Client: How does a nanobody grip a site that mixes aromatic rings with charged side chains, mostly on strands? Covering the rings sheds water favorably, but buried charges need partners. My target is a 3-keto-disaccharide hydrolase domain-containing protein from Planctomycetota.

Target: MLRCILLAILATMGSSCLQAGETRTWEGKWNNRKYNTTGPLKCVASSDDSGKWKATFTGLFKGDPFKYEATFQSKPMGKQLNLSGDAVIRGHQYQWTGSMKGNMLNGKYKSNIGYFGAFVLKEKK

Starting nanobody: QLQLVESGGGLVQAGGSMRLSCAASRNFDDFSVGWHRQAPGKQRELVAKIFEESIRYADSVKGRFTISRDNTKNTVYLQMNSLKVEDTAVYYCAAREFMSPEEYWGQGTQVTVSS

Structure prediction before any mutation:
């Protein structure tokens, strides 16, 4: 009891103590600016109490479904979480940065094969 | 550039089996690969598609055809069982790199199913 209250007070200052994340869902679009292509994207993710996220991204490209797992780190910054992460997609390395603010999950990405672009996702209730 | 070469077509009796191969000129692990067919007087149609763990079939071939992929050989296969006369067509292999608008096609292989 007393330990949890003390940690909760510290966590309200740091916004991460004891907060195990429930699963959250965002939907929207990705783009690839190398090729000027775009498509739908969905993210299903949850966080642990250290701000580490485990996420599943699913989307479509010209009717082809794709799916990848990713981890990313969040850091509180005022009224938003700043995000950084990486993924391996089809054997290629991607890095991305982004934010969660309100109901939006936005990101910018680059890859070692010259793909770059963004995603803009809105939380689904 | 990616080049695709189909092989394995020919004449087969109804009820028989046949395996088509689509060999790529280089690694195409991150490509979506599909088999299409065009019967005389008909539009070309998707038969089967494979991309990573995702496999899709046309309703008319479900349970009879199996698409598979061997990345060590840069080859995609179409195993066709319980063949019917209406499966007679030119079969084409097509591939598209993930996120790229560019699609590559083979020249096709004839499959003829006789009754």
């Amino acid at each position: 009891m007393l330990r949890c209250i003390l940690l909760a007070i510290l966590a309200t200052m740091g916004s991460s103590c004891l907060q195990a994340g429930e699963t959250r869902t965002w939907e929207g679009k990705w783009n690839n600016r190398k090729y000027n292509t775009t498509g739908p994207l969905k993210c299903v993710a949850s966080s642990d109490d250290s701000g580490k996220w485990k996420a599943t991204f699913t989307g479509l490209f010209k009717g082809d479904p794709f799916k990848y797992e990713a981890t990313f780190q969040s850091k509180p910054m005022g009224k938003q979480l700043n995000l950084s992460g990486d993924a391996v997609i089809r054997g290629h390395q991607y890095q991305w940065t982004g934010s969660m603010k309100g109901n939006m999950l936005n990101g910018k990405y680059k890859s070692n094969i010259g793909y770059f672009g963004a995603f803009v996702l809105k939380e689904k209730k | 550039q990616l080049q695709l070469v189909e092989s394995g077509g020919g004449l087969v009796q109804a009820g028989g089996s046949m395996r088509l191969s689509c060999a790529a000129s280089r690694n195409f692990d991150d490509f979506s690969v599909g088999w299409h067919r065009q019967a005389p007087g008909k539009q070309r149609e998707l038969v089967a598609k494979i991309f990573e763990e995702s496999i899709r079939y046309a309703d008319s071939v479900k349970g009879r055809f199996t698409i598979s992929r061997d990345n060590t050989k840069n080859t995609v296969y179409l195993q066709m069982n319980s063949l019917k006369v209406e499966d007679t067509a030119v079969y084409y292999c097509a591939a598209r790199e993930f996120m790229s608008p560019e699609e590559y096609w083979g020249q096709g292989t004839q499959v003829t199913v006789s009754s």

Consultant: Every effect on binding here comes from calculation rather than experiment, as does every structure. Numbering is sequential along each chain, not by an antibody scheme. Each design is built on and compared with the best so far, the reference.

Client: In the binder's CDR2, Arg56 forms a salt bridge with target Asp64. What does R56M do?

Consultant: The predicted effect is neutral, so the reference stays. Met56 makes no lasting contact, suggesting that this bridge is dispensable, perhaps because binder Lys49 also pairs with Asp64.

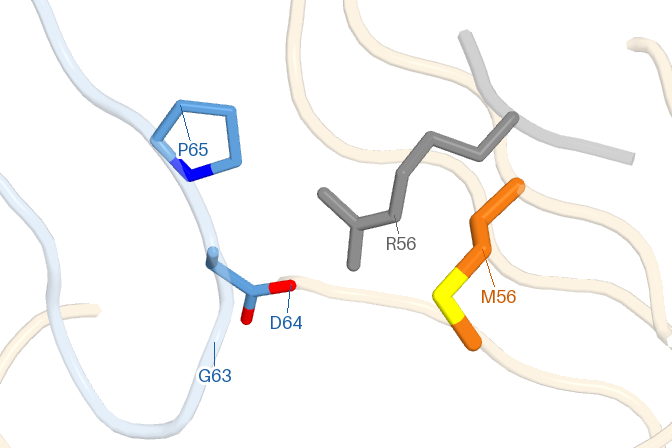
R56M is shown near target Asp64 and Pro65, with the old side chain gray, the new one orange and target residues blue. Dashes in these pictures mark polar contacts in a single prediction; the text goes by what most predictions agree on, which may be fewer bonds.

Client: What about S32A with E53D? CDR1's Ser32 hydrogen-bonds to target Asp64, while CDR2's Glu53 has no regular target partner.

Consultant: The pair performs about like the reference in silico and is not kept. Ala32 only grazes Asp64 and Asp53 stays unengaged, so that hydrogen bond appears inessential.

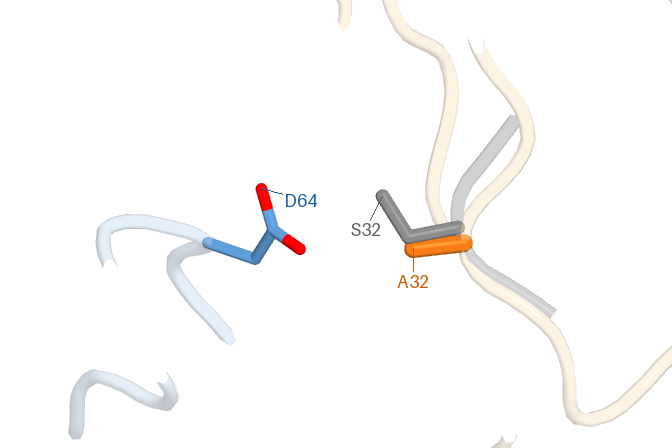
S32A is shown beside target Asp64.

Client: CDR3's Phe98 rests against target Phe66 and Arg90, with a backbone hydrogen bond to target Tyr115. How does F98Y fare?

Consultant: It is expected to reduce affinity. The binder cannot be placed reliably, so a poorly accommodated hydroxyl is only a possible explanation.

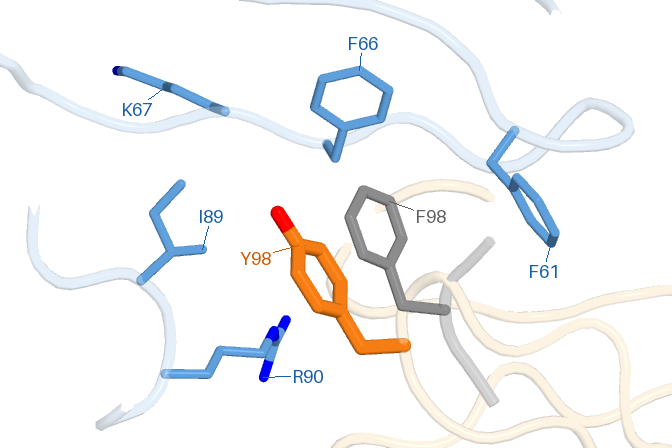
F98Y is shown among target Phe61, Phe66, Ile89 and Arg90.

Client: And R56K with M99Q? Binder Arg56 pairs with target Asp64. CDR3's Met99 touches target Trp30, Asn32 and Tyr115, with a backbone hydrogen bond to Thr37.

Consultant: This design outperforms the reference in silico and replaces it. Lys56 has no persistent contact. Gln99 loses Tyr115 but keeps the other contacts and adds a hydrogen bond to Asn32. Pairing two amides plausibly helps, though neither substitution is isolated.

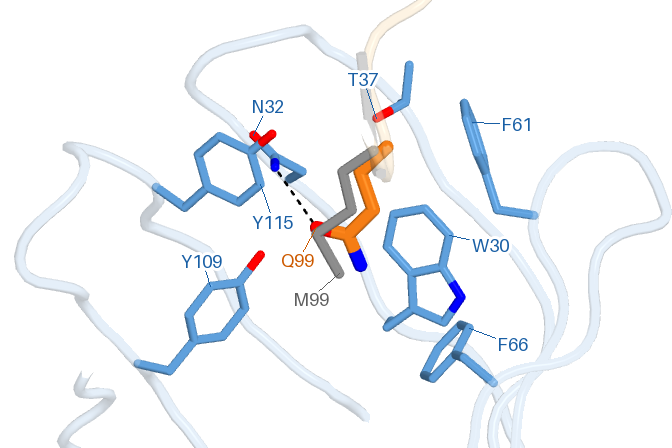
M99Q is shown with target Trp30, Asn32, Thr37 and Tyr115.

Client: Then what does Q99Y do, given the glutamine's contacts with target Trp30, Asn32 and Thr37?

Consultant: The predicted effect is strongly negative. No dependable binding arrangement emerges; a rigid phenol may fit poorly where a flexible amide sits.

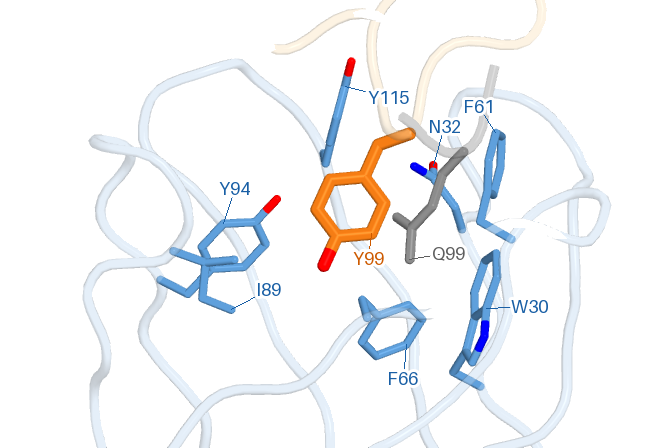
Q99Y is shown near target Trp30, Asn32 and Tyr115.

Client: In the reference, CDR1's Asp30 lies against target Arg90. What follows from D30T?

Consultant: It underperforms in silico. Thr30 still touches Arg90, so the cost may come from removing a negative charge near the arginine.

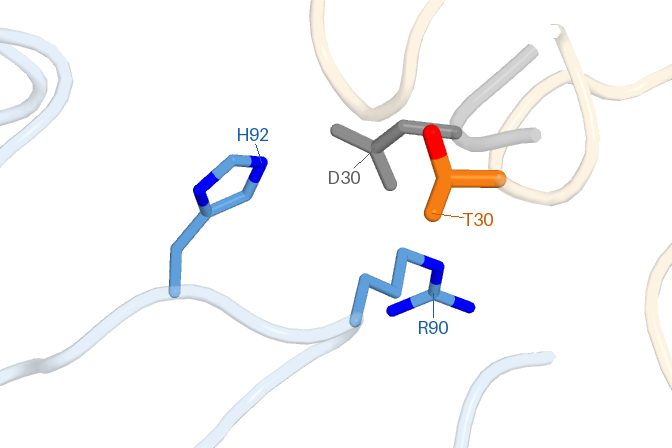
D30T is shown with target Arg90 and His92.

Client: CDR3's Arg96 leans on target Phe61 and Lys62. What about R96K?

Consultant: That substitution is expected to reduce affinity. Its contacts are uncertain, but since the charge is conserved, arginine's reach or flat guanidinium group may be what suits this spot.

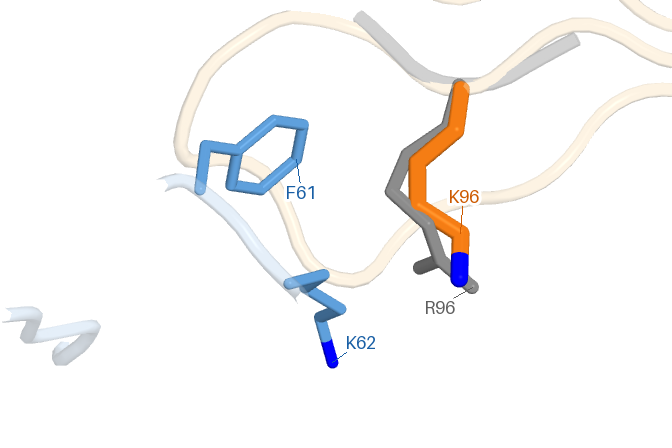
R96K is shown beside target Phe61 and Lys62.

Client: How about F51L in CDR2, where the ring meets target Asp64 and Arg90?

Consultant: Predicted affinity is essentially unchanged, and Phe51 stays. Leu51 touches target Asp64 and Pro65. Binder Ser54 loses Pro65, while binder Asp30 and Phe98 gain target His92 and Ile89, respectively. These shifts may offset one another.

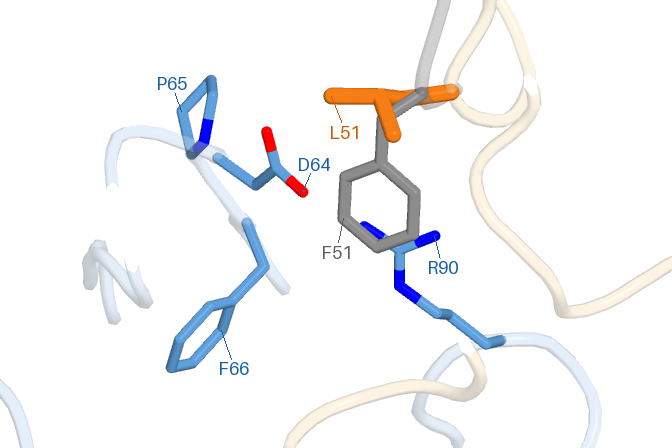
F51L is shown with target Asp64, Pro65, Phe66 and Arg90.

Client: Next door, binder Glu52 forms a salt bridge with target Arg90. What happens with E52Y?

Consultant: The predicted effect is negative. Tyr52 lies against Arg90, but a neutral ring apparently cannot make up for the charge pairing.

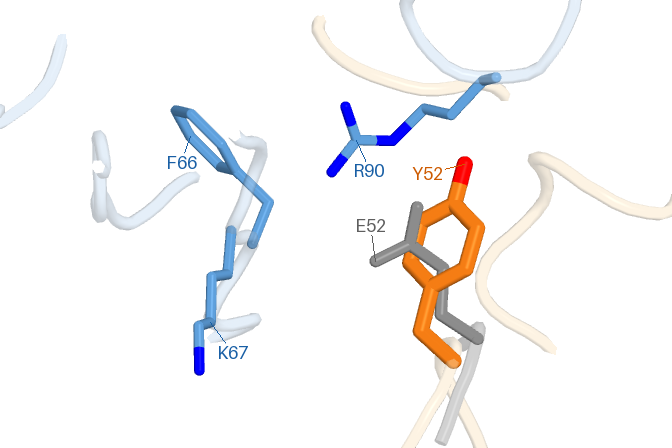
E52Y is shown near target Phe66, Lys67 and Arg90.

Client: Back at binder Gln99, which touches target Trp30 and hydrogen-bonds to Asn32, what does Q99F give?

Consultant: It underperforms the reference in silico. Phe99 touches target Trp30, Asn32 and Tyr115 and keeps the backbone bond to Thr37, while binder Phe98 gains target Phe61. The hydrogen bond to Asn32 is gone, however, and may be worth more than the added packing.

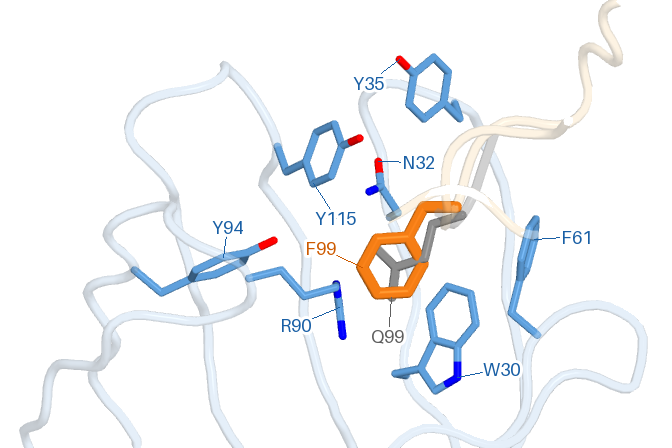
Q99F is shown among target Trp30, Asn32, Phe61 and Tyr115.

Client: CDR3's Ser100 sits against target Tyr35. How does S100P compare?

Consultant: It is expected to reduce affinity sharply. There is no trustworthy pose to inspect, but proline restricts the backbone and removes its amide hydrogen, which could distort the loop.

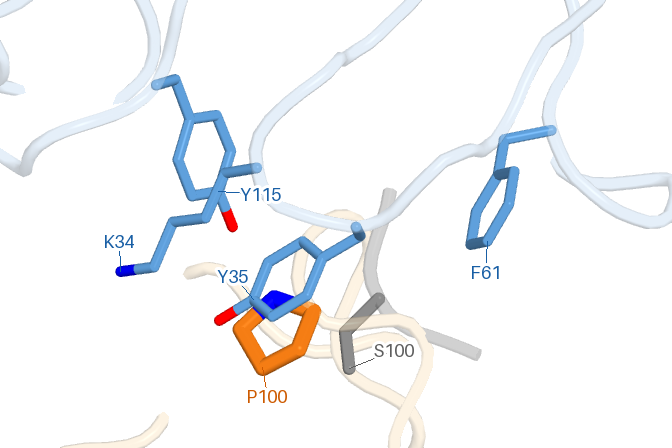
S100P is laid onto the earlier design's pose, near target Tyr35, Phe61 and Tyr115.

Client: And S100K, at that same contact with target Tyr35?

Consultant: The predicted effect is positive, making this the reference. Lys100 reaches both Tyr35 and target Tyr115. Binder Phe98 gains target Phe61, and binder Gln99 trades packing against target Asn32 for Tyr115 and a hydrogen bond to target Tyr94. Lysine's long, positively tipped chain probably suits the two rings it meets.

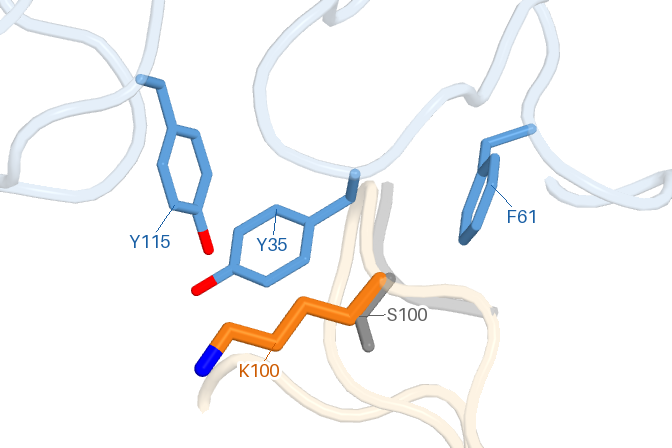
S100K is shown with target Tyr35, Phe61 and Tyr115.

Client: What about K100G with P101L? Binder Lys100 contacts target Tyr35 and Tyr115, and binder Pro101 contacts target Tyr35 and Thr37.

Consultant: This design underperforms by a wide margin in silico. Its placement is unresolved. Losing both lysine's reach and proline's rigidity might loosen CDR3, but the pair alone cannot apportion the cost.

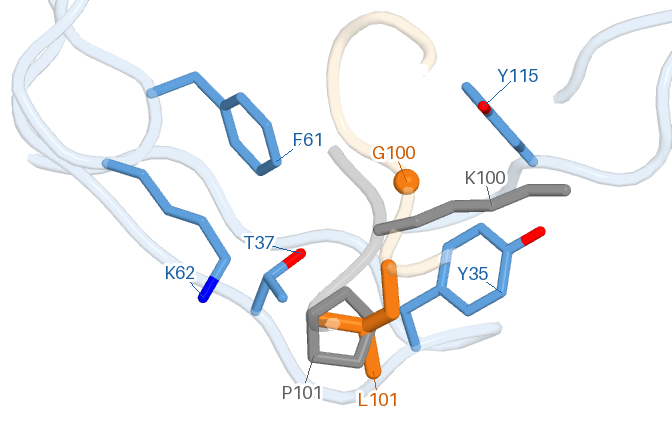
K100G and P101L are shown near target Tyr35, Thr37 and Tyr115.

Client: What does K100G do alone, replacing the side chain that meets those two target tyrosines?

Consultant: The predicted effect is negative. Gly100 merely brushes target Tyr35 and Phe61. Binder Gln99 loses target Tyr94 and binder Pro101 loses target Thr37, although binder Glu97 and Asp30 gain hydrogen bonds to target Tyr35 and His92, respectively. Lysine's packing seems to matter, and the pair's larger drop suggests that P101L adds harm alongside glycine.

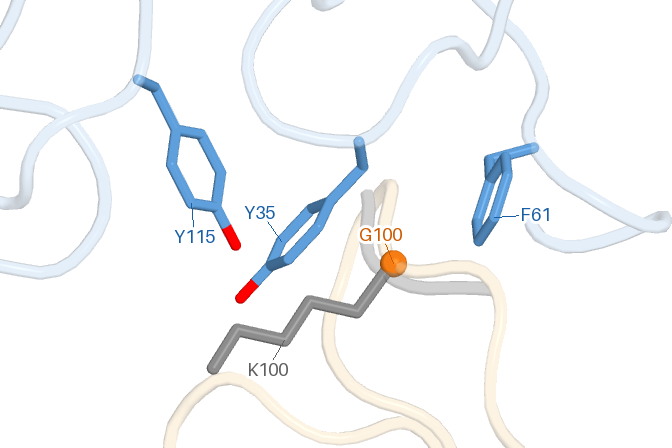
K100G is shown beside target Tyr35, Phe61 and Tyr115.

Client: CDR1's Asp29 makes only glancing contact with target Arg90. What about D29I?

Consultant: It is expected to enhance affinity and is carried forward. Ile29 hardly touches Arg90 either, so its own contacts do not explain the gain. Binder Asp30 shifts its packing from Arg90 to target His92 and hydrogen-bonds there. Binder Gln99 regains packing with target Asn32 but loses Tyr94, and binder Lys49 loses a bond to target Lys62's backbone. The benefit may be indirect, through loop positioning.

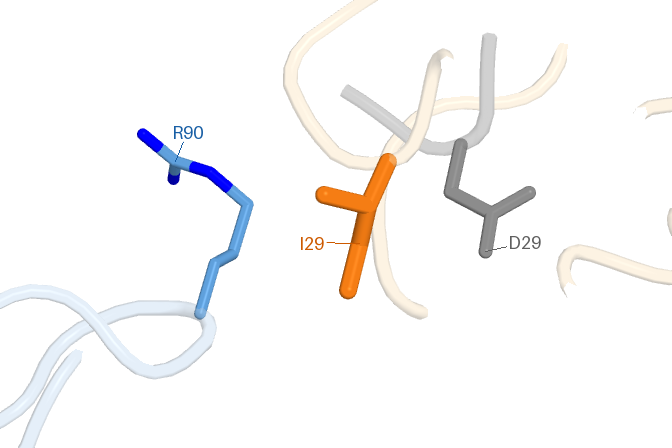
D29I is shown near target Arg90.

Client: Suppose I29W comes with F98I. Binder Ile29 skims target Arg90, while binder Phe98 contacts target Phe61, Phe66 and Arg90.

Consultant: A large reduction in affinity is expected. Ile98 keeps both phenylalanines and the backbone bond to target Tyr115 but loses Arg90, which Trp29 now touches. Binder Asp30 rests on Arg90 but loses its salt bridge there and its hold on target His92; binder Phe51 gains target Pro65 and Phe66. Disruption around Arg90 may be responsible, through either substitution or both.

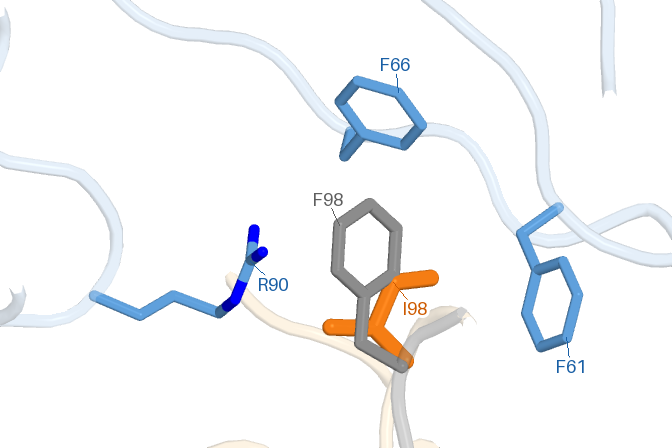
F98I is shown with target Phe61, Phe66 and Arg90.

Client: And F98M with Q99I? Binder Phe98 has those same partners, and binder Gln99 touches target Trp30, Asn32 and Tyr115.

Consultant: The predicted effect is markedly negative. Met98 contacts target Phe61 and Asp64, giving up Phe66, Arg90 and the backbone bond to Tyr115. Ile99 preserves the packing but lacks the hydrogen bond to Asn32. Binder Asp30 and Pro101 also lose packing against target His92 and Thr37, respectively. Either substitution could account for the drop.

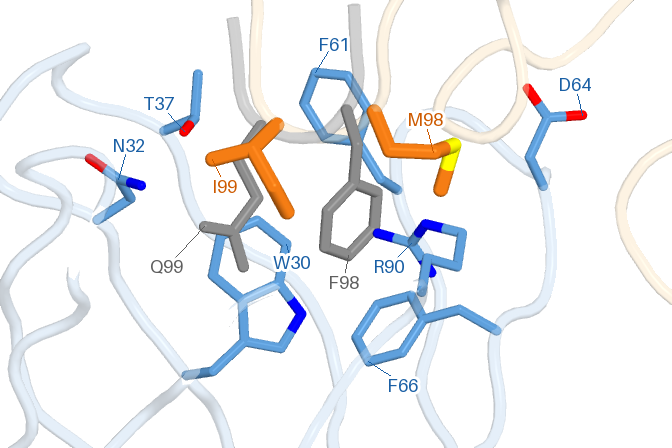
F98M and Q99I are shown among target Trp30, Asn32, Phe61, Asp64 and Phe66.

Client: Which design ranks highest overall?

Consultant: The one carrying D29I, R56K, M99Q and S100K. It far outperforms the start in silico, with moderate confidence in its modelled interface.

Its sequence: QLQLVESGGGLVQAGGSMRLSCAASRNFIDFSVGWHRQAPGKQRELVAKIFEESIKYADSVKGRFTISRDNTKNTVYLQMNSLKVEDTAVYYCAAREFQKPEEYWGQGTQVTVSS

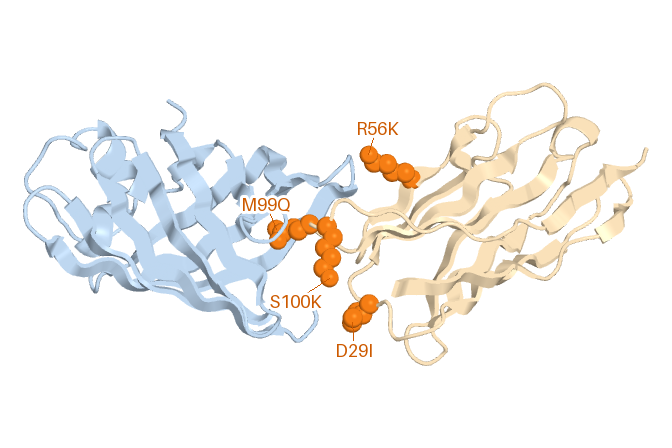
The whole final complex shows the target in pale blue and the binder in pale orange, with side chains that differ from the start as orange spheres.

Client: So what does this target want from a binder?

Consultant: The predictions favor a CDR3 fitted to the target's aromatic residues: Arg96 against target Phe61, Phe98 across target Phe61, Phe66 and Arg90, an amide at 99 bonding to target Asn32, and a long lysine at 100 against target Tyr35 and Tyr115, probably followed by proline. They also favor acidic side chains at binder positions 30 and 52 around target Arg90, and isoleucine over aspartate at 29.

Binder positions 32, 51, 53 and 56 look more tolerant, while binder Lys49's bridge to target Asp64 persists but is untested. The predictions argue against aromatic rings at binder position 99, proline or glycine at 100, and removing either acid near target Arg90. Even the conservative R96K and F98Y are expected to reduce affinity.